# Interface chemistry of a two-helix minibinder on a DUF302 domain-containing protein

## The site and the starting contacts

The target was a bacterial DUF302 domain-containing protein, and the site posed a mixed chemical problem. A greasy patch lay between a cluster of positively charged lysines on one side and a pair of acidic residues on the other. A binder therefore had to bury nonpolar side chains in the middle while placing the correct charge at each edge.

Target sequence: MKQFLLLGCMALILLGCDTKKGAFLNTVESQNDLTASINKFVSALSSQGLSYFETIDHSKNAQNAGMILKPETVIVFGDPKTGTLLMQCNPSIGLDLPLRMLFTTDYTGKTTLTFTNPEYWSLKHNIKDDKCLDIIAKMKITMQTLAQEAAKK

Starting binder sequence: NNEHYQREKQQYRQEIADIEQMEEQQLVAFQQDEKDEQELNKQTDDQEIKAKRRATRLKRERIVLTVLREARQQMQINLQQTEQEAAAAAAAAQ

This is the structural model for those sequences.
Amino acid sequence: MKQFLLLGCMALILLGCDTKKGAFLNTVESQNDLTASINKFVSALSSQGLSYFETIDHSKNAQNAGMILKPETVIVFGDPKTGTLLMQCNPSIGLDLPLRMLFTTDYTGKTTLTFTNPEYWSLKHNIKDDKCLDIIAKMKITMQTLAQEAAKK
Amino acid sequence: NNEHYQREKQQYRQEIADIEQMEEQQLVAFQQDEKDEQELNKQTDDQEIKAKRRATRLKRERIVLTVLREARQQMQINLQQTEQEAAAAAAAAQ
């Protein structure tokens, strides 16, 4: 029993399980590299009625500041009509809009997609309106679907 | 050294306690929401309106409790992983 516990800990370390997920986040591991994952994600936005707004390249910004950061890119996207409906339910949700998808690559070259679970916004912004709860549920499904499709070979 | 593992474990324990406090606060808020709904329902005889209000309230309660439970479970996983890393580091130092 003691030997199995010790062996299990060493196996976890050797597999590189060093990234711990924060609260209220959803993640998808990609079978594609960073650039391919981003391109597939952006290409799929219009099929979901969503628009690309901006790319934030944190690694490039770090380099411009004379610092090193492993690849990390944010795609800013959304639908202004849907966003407006949510902000009419509670204006504070504007802190979390437009939607964002985070793309990161670790030291082994593995790319991960990460987004805030939109259902957390029901708590954070005290959303009680039925229509807005339905919008949030649809956003969660849509973001998960887009992330999974971008993550497929 | 073990100091950073101790601090990391303490941070996850604090996050778990904070989420549990949020759960307690929400349970109190849910009771008030039900009372508010009961007062609003006195203003109508329309049973479909009353049923819709109840369904919407219960839907939100389920969403809020689920997201808090998932967050607490993730912090518990993080704490367990930190404990395993600390044990492995201690074994490697021997």
């Amino acid at each position: 029993m003691k030997q199995f516990l010790l062996l299990g800990c060493m196996a976890l370390i050797l597999l590189g399980c060093d990234t711990k997920k924060g609260a209220f986040l959803n993640t998808v591991e990609s079978q594609n590299d960073l650039t391919a994952s981003i391109n597939k994600f952006v290409s799929a936005l219009s099929s979901q009625g969503l628009s690309y707004f901006e790319t934030i390249d944190h690694s490039k910004n770090a380099q411009n500041a004379g610092m090193i950061l492993k690849p990390e890119t944010v795609i800013v996207f959304g639908d202004p009509k849907t966003g407006t409906l949510l902000m009419q339910c509670n204006p504070s949700i504007g802190l979390d809009l437009p939607l964002r998808m985070l793309f990161t690559t670790d030291y082994t070259g593995k790319t991960t997609l990460t987004f805030t679970n939109p259902e957390y916004w029901s708590l954070k912004h005290n959303i009680k309106d039925d229509k807005c709860l339905d919008i949030i549920a649809k956003m969660k499904i849509t973001m998960q679907t887009l992330a999974q499709e971008a993550a497929k070979k | 050294n073990n100091e950073h593992y101790q601090r990391e474990k303490q941070q996850y324990r604090q996050e778990i306690a904070d989420i549990e406090q949020m759960e307690e606060q929400q349970l109190v808020a849910f009771q008030q929401d039900e009372k508010d709904e009961q007062e609003l329902n006195k203003q109508t005889d329309d049973q479909e309106i009353k049923a819709k209000r109840r369904a919407t309230r219960l839907k939100r309660e389920r969403i809020v409790l689920t997201v808090l439970r998932e967050a607490r479970q993730q912090m518990q996983i993080n704490l367990q992983q930190t404990e395993q890393e600390a044990a492995a580091a201690a074994a490697a130092a021997q």

In the starting model, two binder helices covered the site. Helix 2 carried most of the contacts. Its Val64, Val67, Leu68 and Ala71 lay against the target's Phe24, Leu123, Tyr120 and Ala23, its Lys59 paired with the target's Asp130 and Asp134, and its Glu85 paired with the target's Lys20. Helix 1 added Glu8 and Tyr12 at Lys20, Gln26 at Leu123 and Asp33 at Lys128.

All structures and binding outcomes here were computed, not measured. Each mutant was compared with the baseline, the best design up to that point, and replaced it only when predicted to bind better.

## The Lys20 edge and the Phe24 patch

The first mutant was Y12M/E85K. The predicted outcome of Y12M/E85K was a loss of binding to the target, so the baseline stayed. In the baseline, Tyr12 on helix 1 rested against the target's Lys20, and Glu85, near the end of helix 2, formed a salt bridge with the same lysine. The mutant's pose could not be modelled reliably, so its new contacts are unknown. A likely reason is charge: Lys85 would have set a positive group near Lys20 where a negative one had been.

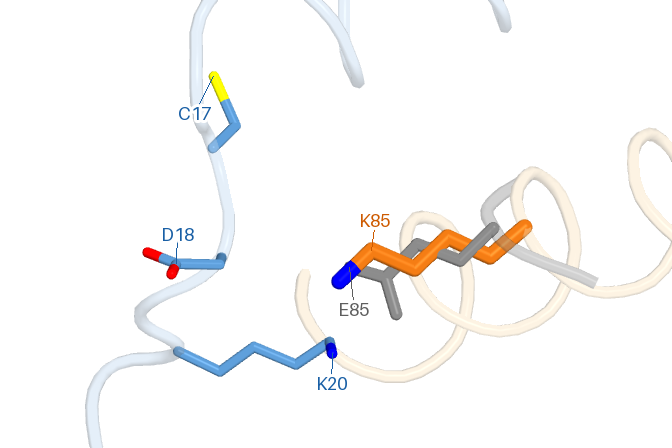
E85K, with the variant laid onto the earlier design's pose: old side chain gray, new one orange, and the target's Cys17, Asp18 and Lys20 blue. Dashes in these pictures mark polar contacts in a single prediction; the text goes by what most predictions agree on, which may be fewer bonds.

The next mutant was V67H/E70Y/Q84Y. Applied to this binder, V67H/E70Y/Q84Y was predicted to be strongly detrimental to binding the target, and it was not kept. Val67, in the middle of helix 2, packed on the target's Phe24 and Tyr120. Glu70 and Gln84 made only marginal contact, with Asn117 and Leu12 respectively. No trustworthy pose emerged for the mutant. Histidine is more polar than valine, which probably suited the aromatic surroundings of position 67 poorly, though the three edits were not separated.

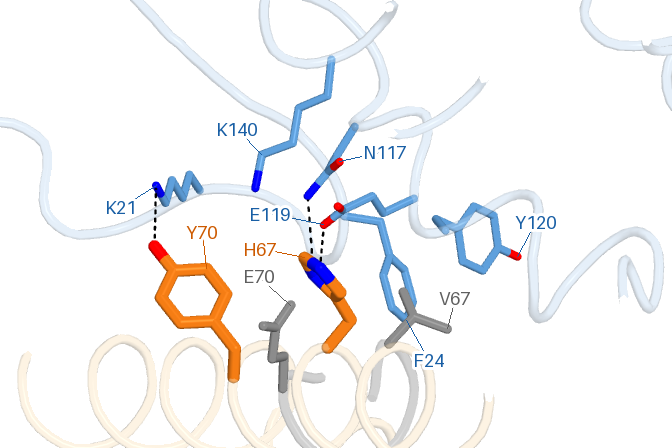
V67H and E70Y near the target's Phe24, Asn117, Glu119 and Tyr120.

V64I/A71H followed. If V64I/A71H were made, binding of this binder to the target would probably be compromised; the baseline was unchanged. Val64 packed on the target's Leu123, and Ala71, two helical turns further along, sat against Ala23 and Phe24. The model gave no dependable placement for either replacement. The large, polar histidine probably fitted poorly where a small alanine had lain close to the target.

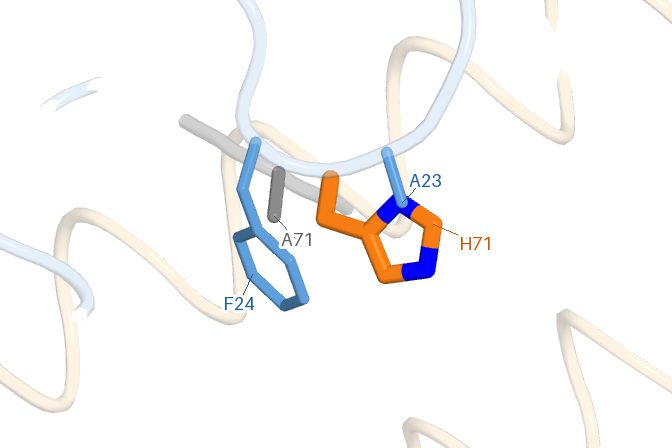
A71H beside the target's Ala23 and Phe24.

## Leu123, the lysine edge and the acidic pair

The mutant Q26V/N78Y/E85W came next. Its predicted binding to the target underperformed the baseline, which was retained. Gln26 on helix 1 had packed on Leu123, but Val26 only grazed it. Asn78 on helix 2 had packed on Lys20 while its side chain hydrogen-bonded to the backbone of Lys21; Tyr78 kept only packing on Lys21. Trp85 made no lasting contact where Glu85 had held Lys20. The whole binder also shifted: Tyr12 left Lys20, Thr56 lost its hydrogen bond to Asp130, and the binder's Arg60 came close to the like-charged Lys128. The loss of polar and charged partners probably contributed.

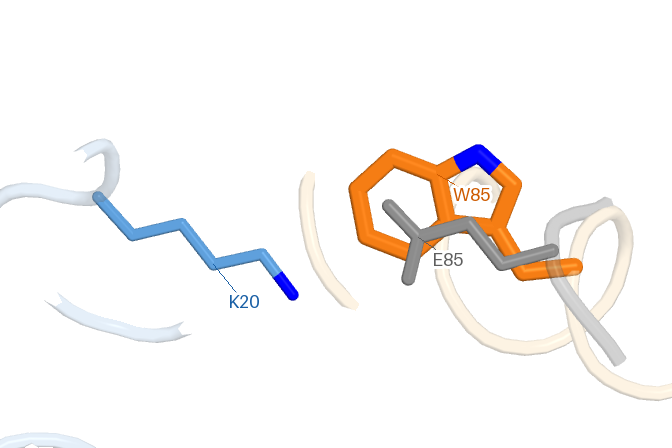
E85W near the target's Lys20, with the old binder laid onto the new pose.

In V64I/T66E/A88E, all three edits were on helix 2. Predicted target affinity versus the baseline was similar, and the baseline was kept. Ile64 packed on Leu123 just as Val64 had. Positions 66 and 88 had no steady contact with the target before or after the change. The simplest inference is that isoleucine, a slightly larger nonpolar residue, served as well as valine at position 64.

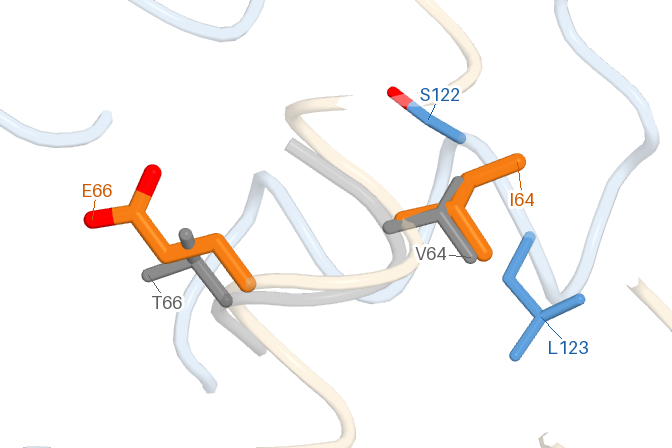
V64I and T66E near the target's Ser122 and Leu123.

The mutant T56H/K59H/E70H changed the stretch of helix 2 facing the acidic pair. Its predicted outcome was a large loss of binding to the target, and the baseline stood. Thr56 had packed on and hydrogen-bonded to Asp130, Lys59 had bridged both Asp130 and Asp134, and Glu70 had lightly touched Asn117. The mutant's pose was too uncertain to read. Histidine is mostly uncharged at neutral pH, so the loss of the full positive charge at position 59 is a plausible cause, though not an isolated one.

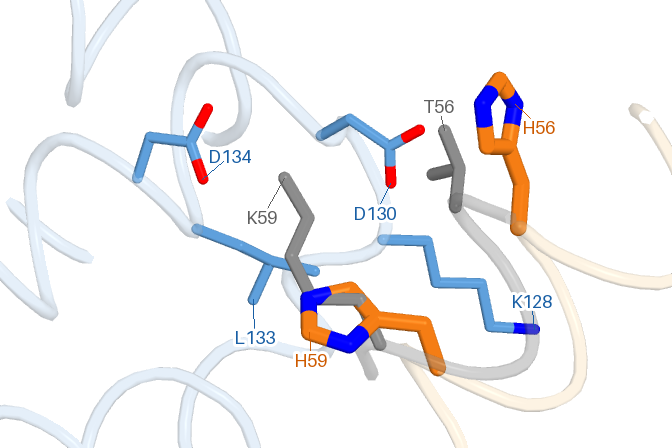
T56H and K59H near the target's Lys128, Asp130, Leu133 and Asp134.

## The Gly22–Ala23 loop and its surroundings

The next mutant was E70S/M75I. Applied to this binder, E70S/M75I was predicted to be detrimental to binding the target, and it was set aside. Met75 on helix 2 had packed on both Gly22 and Ala23, whereas Ile75 reached only Ala23. Ser70 lost the faint contact that Glu70 had made with Asn117. Lys59 gained packing on Leu133 and Val67 gained packing on Glu119, yet the prediction still fell. The shorter reach of isoleucine across the loop may be part of the reason.

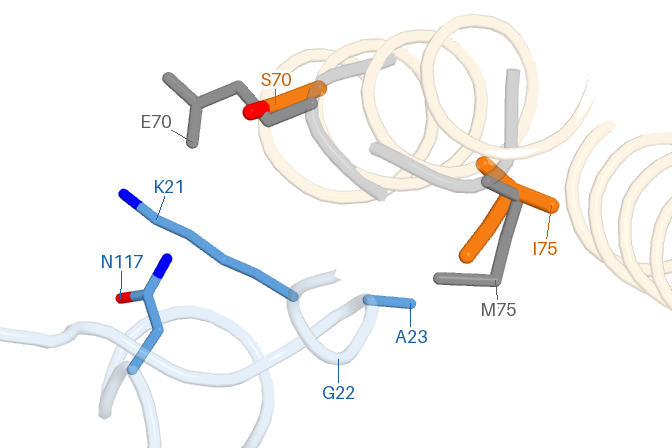
M75I and E70S near the target's Lys21, Gly22, Ala23 and Asn117.

T56N/A71Q/N78Q placed three amide side chains along helix 2. If T56N/A71Q/N78Q were made, binding of this binder to the target would probably be badly compromised; the baseline remained. The positions had served Asp130, the Ala23–Phe24 surface, and Lys20 with the backbone of Lys21, respectively. Without a reliable pose, the fate of those contacts is unknown. Bulk and polarity at position 71 offer one likely explanation, but the longer glutamine at position 78 could also have mattered.

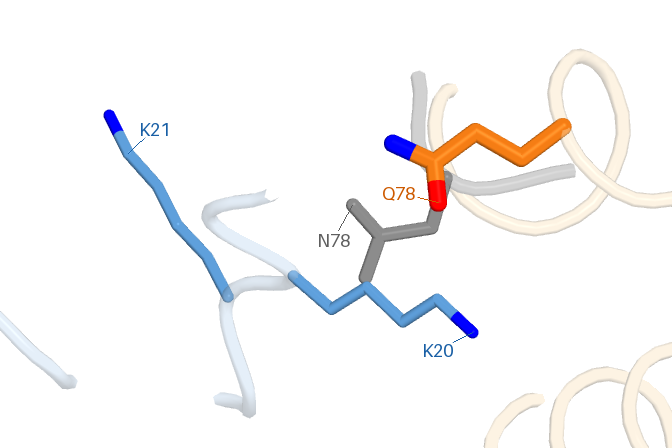
N78Q near the target's Lys20 and Lys21.

D33N/T56Q/A71V was the next mutant. Its predicted binding to the target fell far below that of the baseline, which was kept. Asp33 on helix 1 had formed a salt bridge with Lys128, Thr56 had contacted Asp130, and Ala71 had lain against Ala23 and Phe24. Again the model offered no dependable pose. Asparagine carries no charge, so it could not have replaced the salt bridge to Lys128; the share of each edit is unresolved.

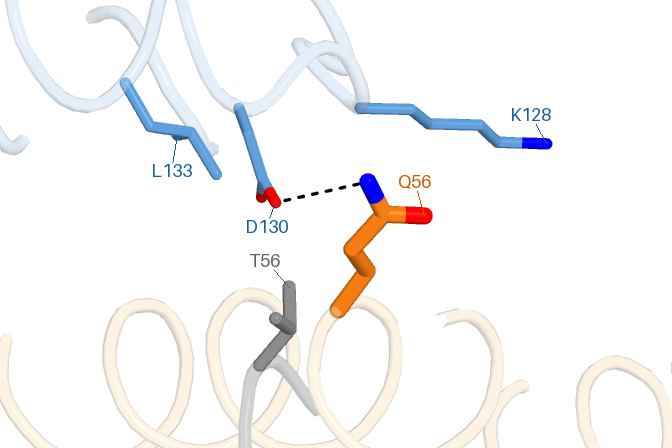
T56Q near the target's Lys128, Asp130 and Leu133.

## Phe24, Leu123 and the acidic pair

L68V/A71G trimmed two neighbouring positions on helix 2. Predicted target affinity versus the baseline was higher, so this mutant became the new baseline. Leu68 had packed on Phe24 and Leu123, and Ala71 on Ala23 and Phe24; Val68 and Gly71 made only light contact with the same residues. Elsewhere, Ile19 and Met22 on helix 1 now packed on Phe24, while Val67 exchanged its Phe24 contact for one with Glu119. The smaller side chains may have made room for helix 1 at Phe24, but the two edits were not tested apart.

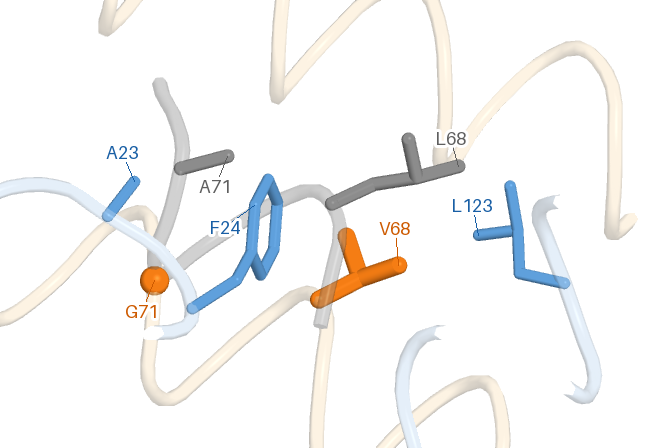
L68V and A71G near the target's Ala23, Phe24 and Leu123.

Y12F/K59R/A92Q was built on that baseline. The predicted outcome of Y12F/K59R/A92Q was a gain in binding to the target, and it was carried forward. Phe12 kept the packing on Lys20 that Tyr12 had provided. Arg59 kept the salt bridges to Asp130 and Asp134 and added packing on Leu133. Gln92, like Ala92, had no steady contact, while Met22 newly packed on Leu123. Arginine's larger side chain, with its charge retained, is the likeliest contributor.

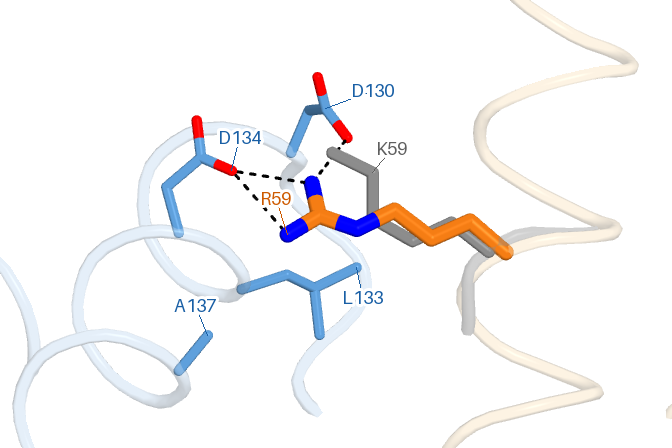
K59R near the target's Asp130, Leu133, Asp134 and Ala137.

The mutant T56R/Q74E added charge at two places on helix 2. Applied to this binder, T56R/Q74E was predicted to be detrimental to binding the target, and the baseline was retained. Arg56 still packed on Asp130, and Glu74 gained a salt bridge to Lys21 while keeping its packing there. Ile63 gained Leu133 and Val67 gained Phe24, but Met22 lost Leu123 and Arg59 lost Leu133. The local contacts looked favorable, so they do not explain the result well; the lost nonpolar packing is only a possible cause.

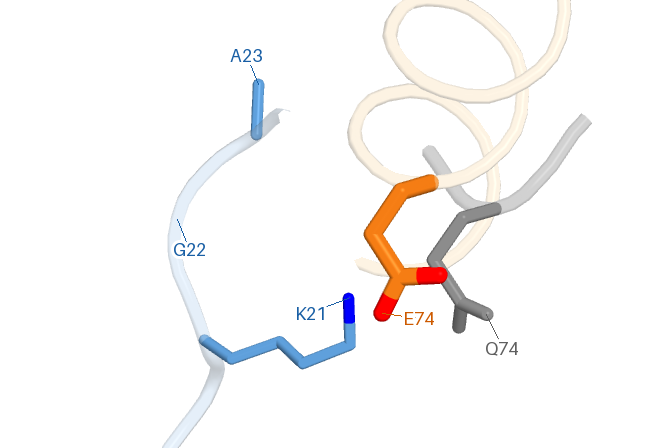
Q74E near the target's Lys21, Gly22 and Ala23.

E23R/L40A/V68L came next. If E23R/L40A/V68L were made, binding of this binder to the target would probably be improved, and the mutant became the baseline. Leu68, the starting residue at that position, again packed firmly on Phe24 and Leu123, which Val68 had only skimmed, and Gly71 was now beside it. Positions 23 and 40 on helix 1 had no steady contact before or after. Leucine's greater nonpolar bulk may account for the gain, although the other edits could have acted indirectly.

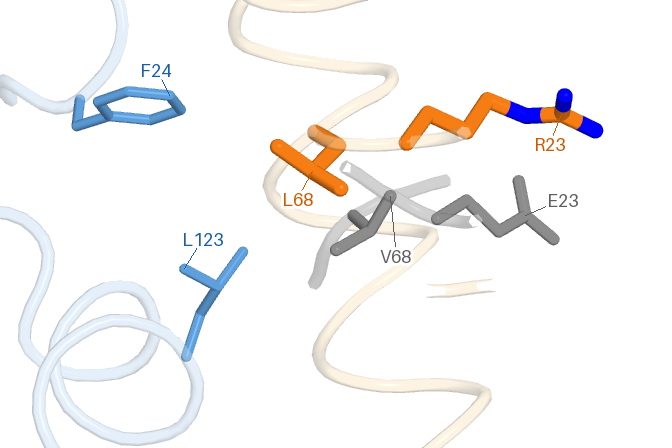
V68L and E23R near the target's Phe24 and Leu123.

## Leu123, the acidic pair and the far end of helix 2

The next mutant was Q26T/T82S/A88P. Its predicted binding to the target underperformed the baseline, which stayed. Thr26 only skimmed Leu123, where Gln26 had packed. Ser82 lost the hydrogen bond that Thr82 had made to Lys20, and Pro88 lost a slight contact with Ile13. Met22 also left Leu123, while Val64 gained Ser122. Threonine's smaller size probably weakened the contact at position 26, but the edits cannot be ranked.

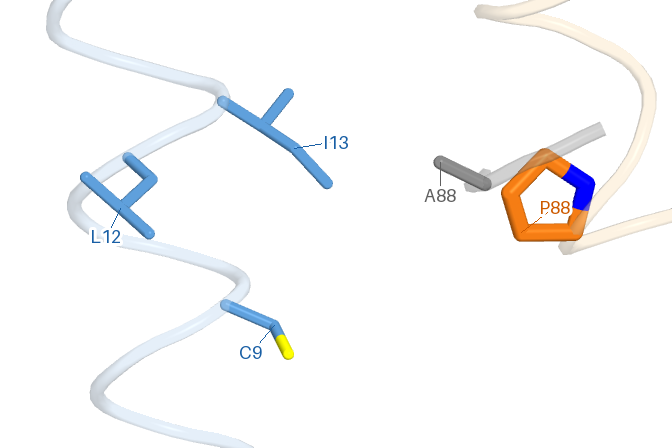
A88P near the target's Cys9, Leu12 and Ile13.

In R59K/V67F/L68I, three contact positions on helix 2 changed together. Predicted target affinity versus the baseline was much lower, and the mutant was dropped. Lys59 kept both salt bridges but lost Leu133, which Arg60 now touched. Phe67 gained Asn117 and Glu119 while keeping Phe24 and Tyr120. Ile68, however, only brushed Phe24 and lost Leu123, as did Val64. The bulkier Phe67 may have displaced its neighbours from Leu123, so more contacts at one position did not mean better predicted binding.

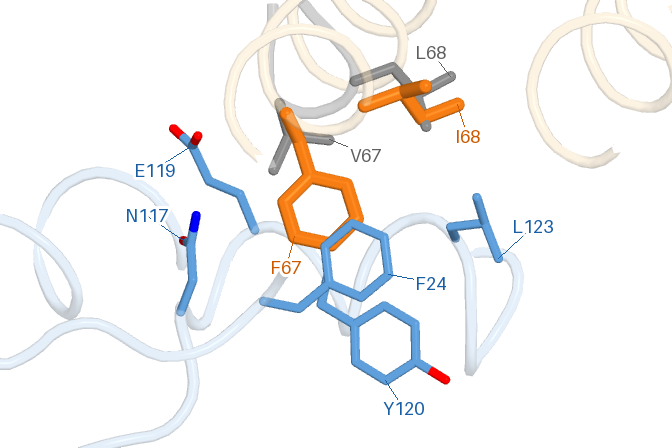
V67F and L68I near the target's Phe24, Asn117, Glu119, Tyr120 and Leu123.

R59T/E85M/A91L changed both charged edges of helix 2. The predicted outcome of R59T/E85M/A91L was a large loss of binding to the target, and the baseline was unchanged. Thr59 touched nothing steadily, so the salt bridges to Asp130 and Asp134 and the packing on Leu133 were gone. Met85 packed on Ile13, Gly16 and Cys17 but gave up the salt bridge to Lys20. Position 91 had no steady contact either way, and Arg60 gained Leu133. Losing charge pairing at both edges is the probable reason.

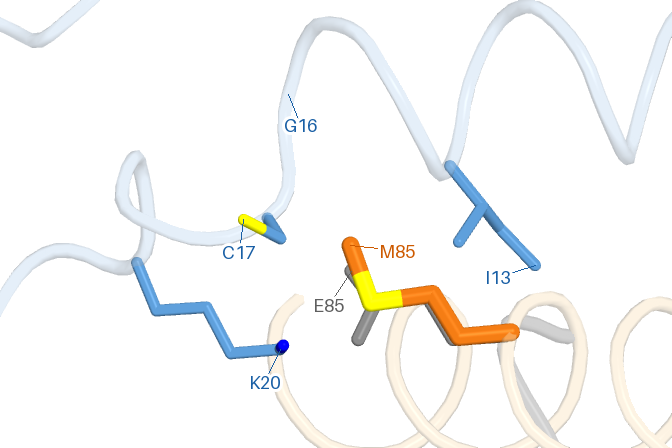
E85M near the target's Ile13, Gly16, Cys17 and Lys20.

## The complete interface

The best design overall was the E23R/L40A/V68L mutant, predicted to bind far better than the starting binder. It differed from the start by Y12F, E23R, L40A, K59R, A71G and A92Q, and its interface was modelled with confidence.

Final binder sequence: NNEHYQREKQQFRQEIADIEQMREQQLVAFQQDEKDEQEANKQTDDQEIKAKRRATRLRRERIVLTVLREGRQQMQINLQQTEQEAAAAAAQAQ

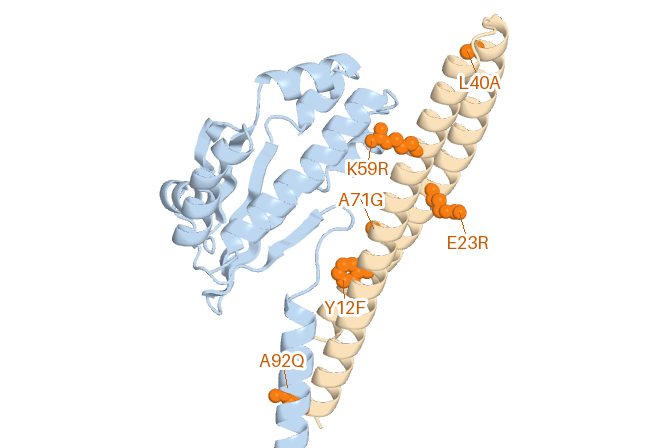
The whole final complex, with the target pale blue, the binder pale orange, and the side chains that differ from the start shown as orange spheres.

## What this target wants from a binder

The predictions favor matched charge at the edges. Near the target's Asp130 and Asp134, position 59 needed a long, positive side chain; arginine looked best, while the mutants carrying histidine or threonine there fell sharply. Near Lys20, glutamate at position 85 was favored over lysine, tryptophan or methionine, and Asp33 was worth keeping opposite Lys128. Extra charge was no guarantee, as Q74E showed within its pair.

The centre favored nonpolar side chains of fitted size: valine or isoleucine at position 64, valine at 67 and leucine at 68. Position 71 appeared to want something very small, since glycine accompanied a gain and histidine, glutamine and valine accompanied losses. Met75 suited the Gly22–Ala23 loop better than isoleucine, as far as a paired edit can show.

Asn78, Thr56 and Gln26 were best left alone, because every mutant that changed them was predicted to be weaker. At position 12, an aromatic residue against Lys20 looked safer than methionine. Most edits were tested in groups, so these preferences are inferences from predictions, and whether any of these designs binds remains unknown.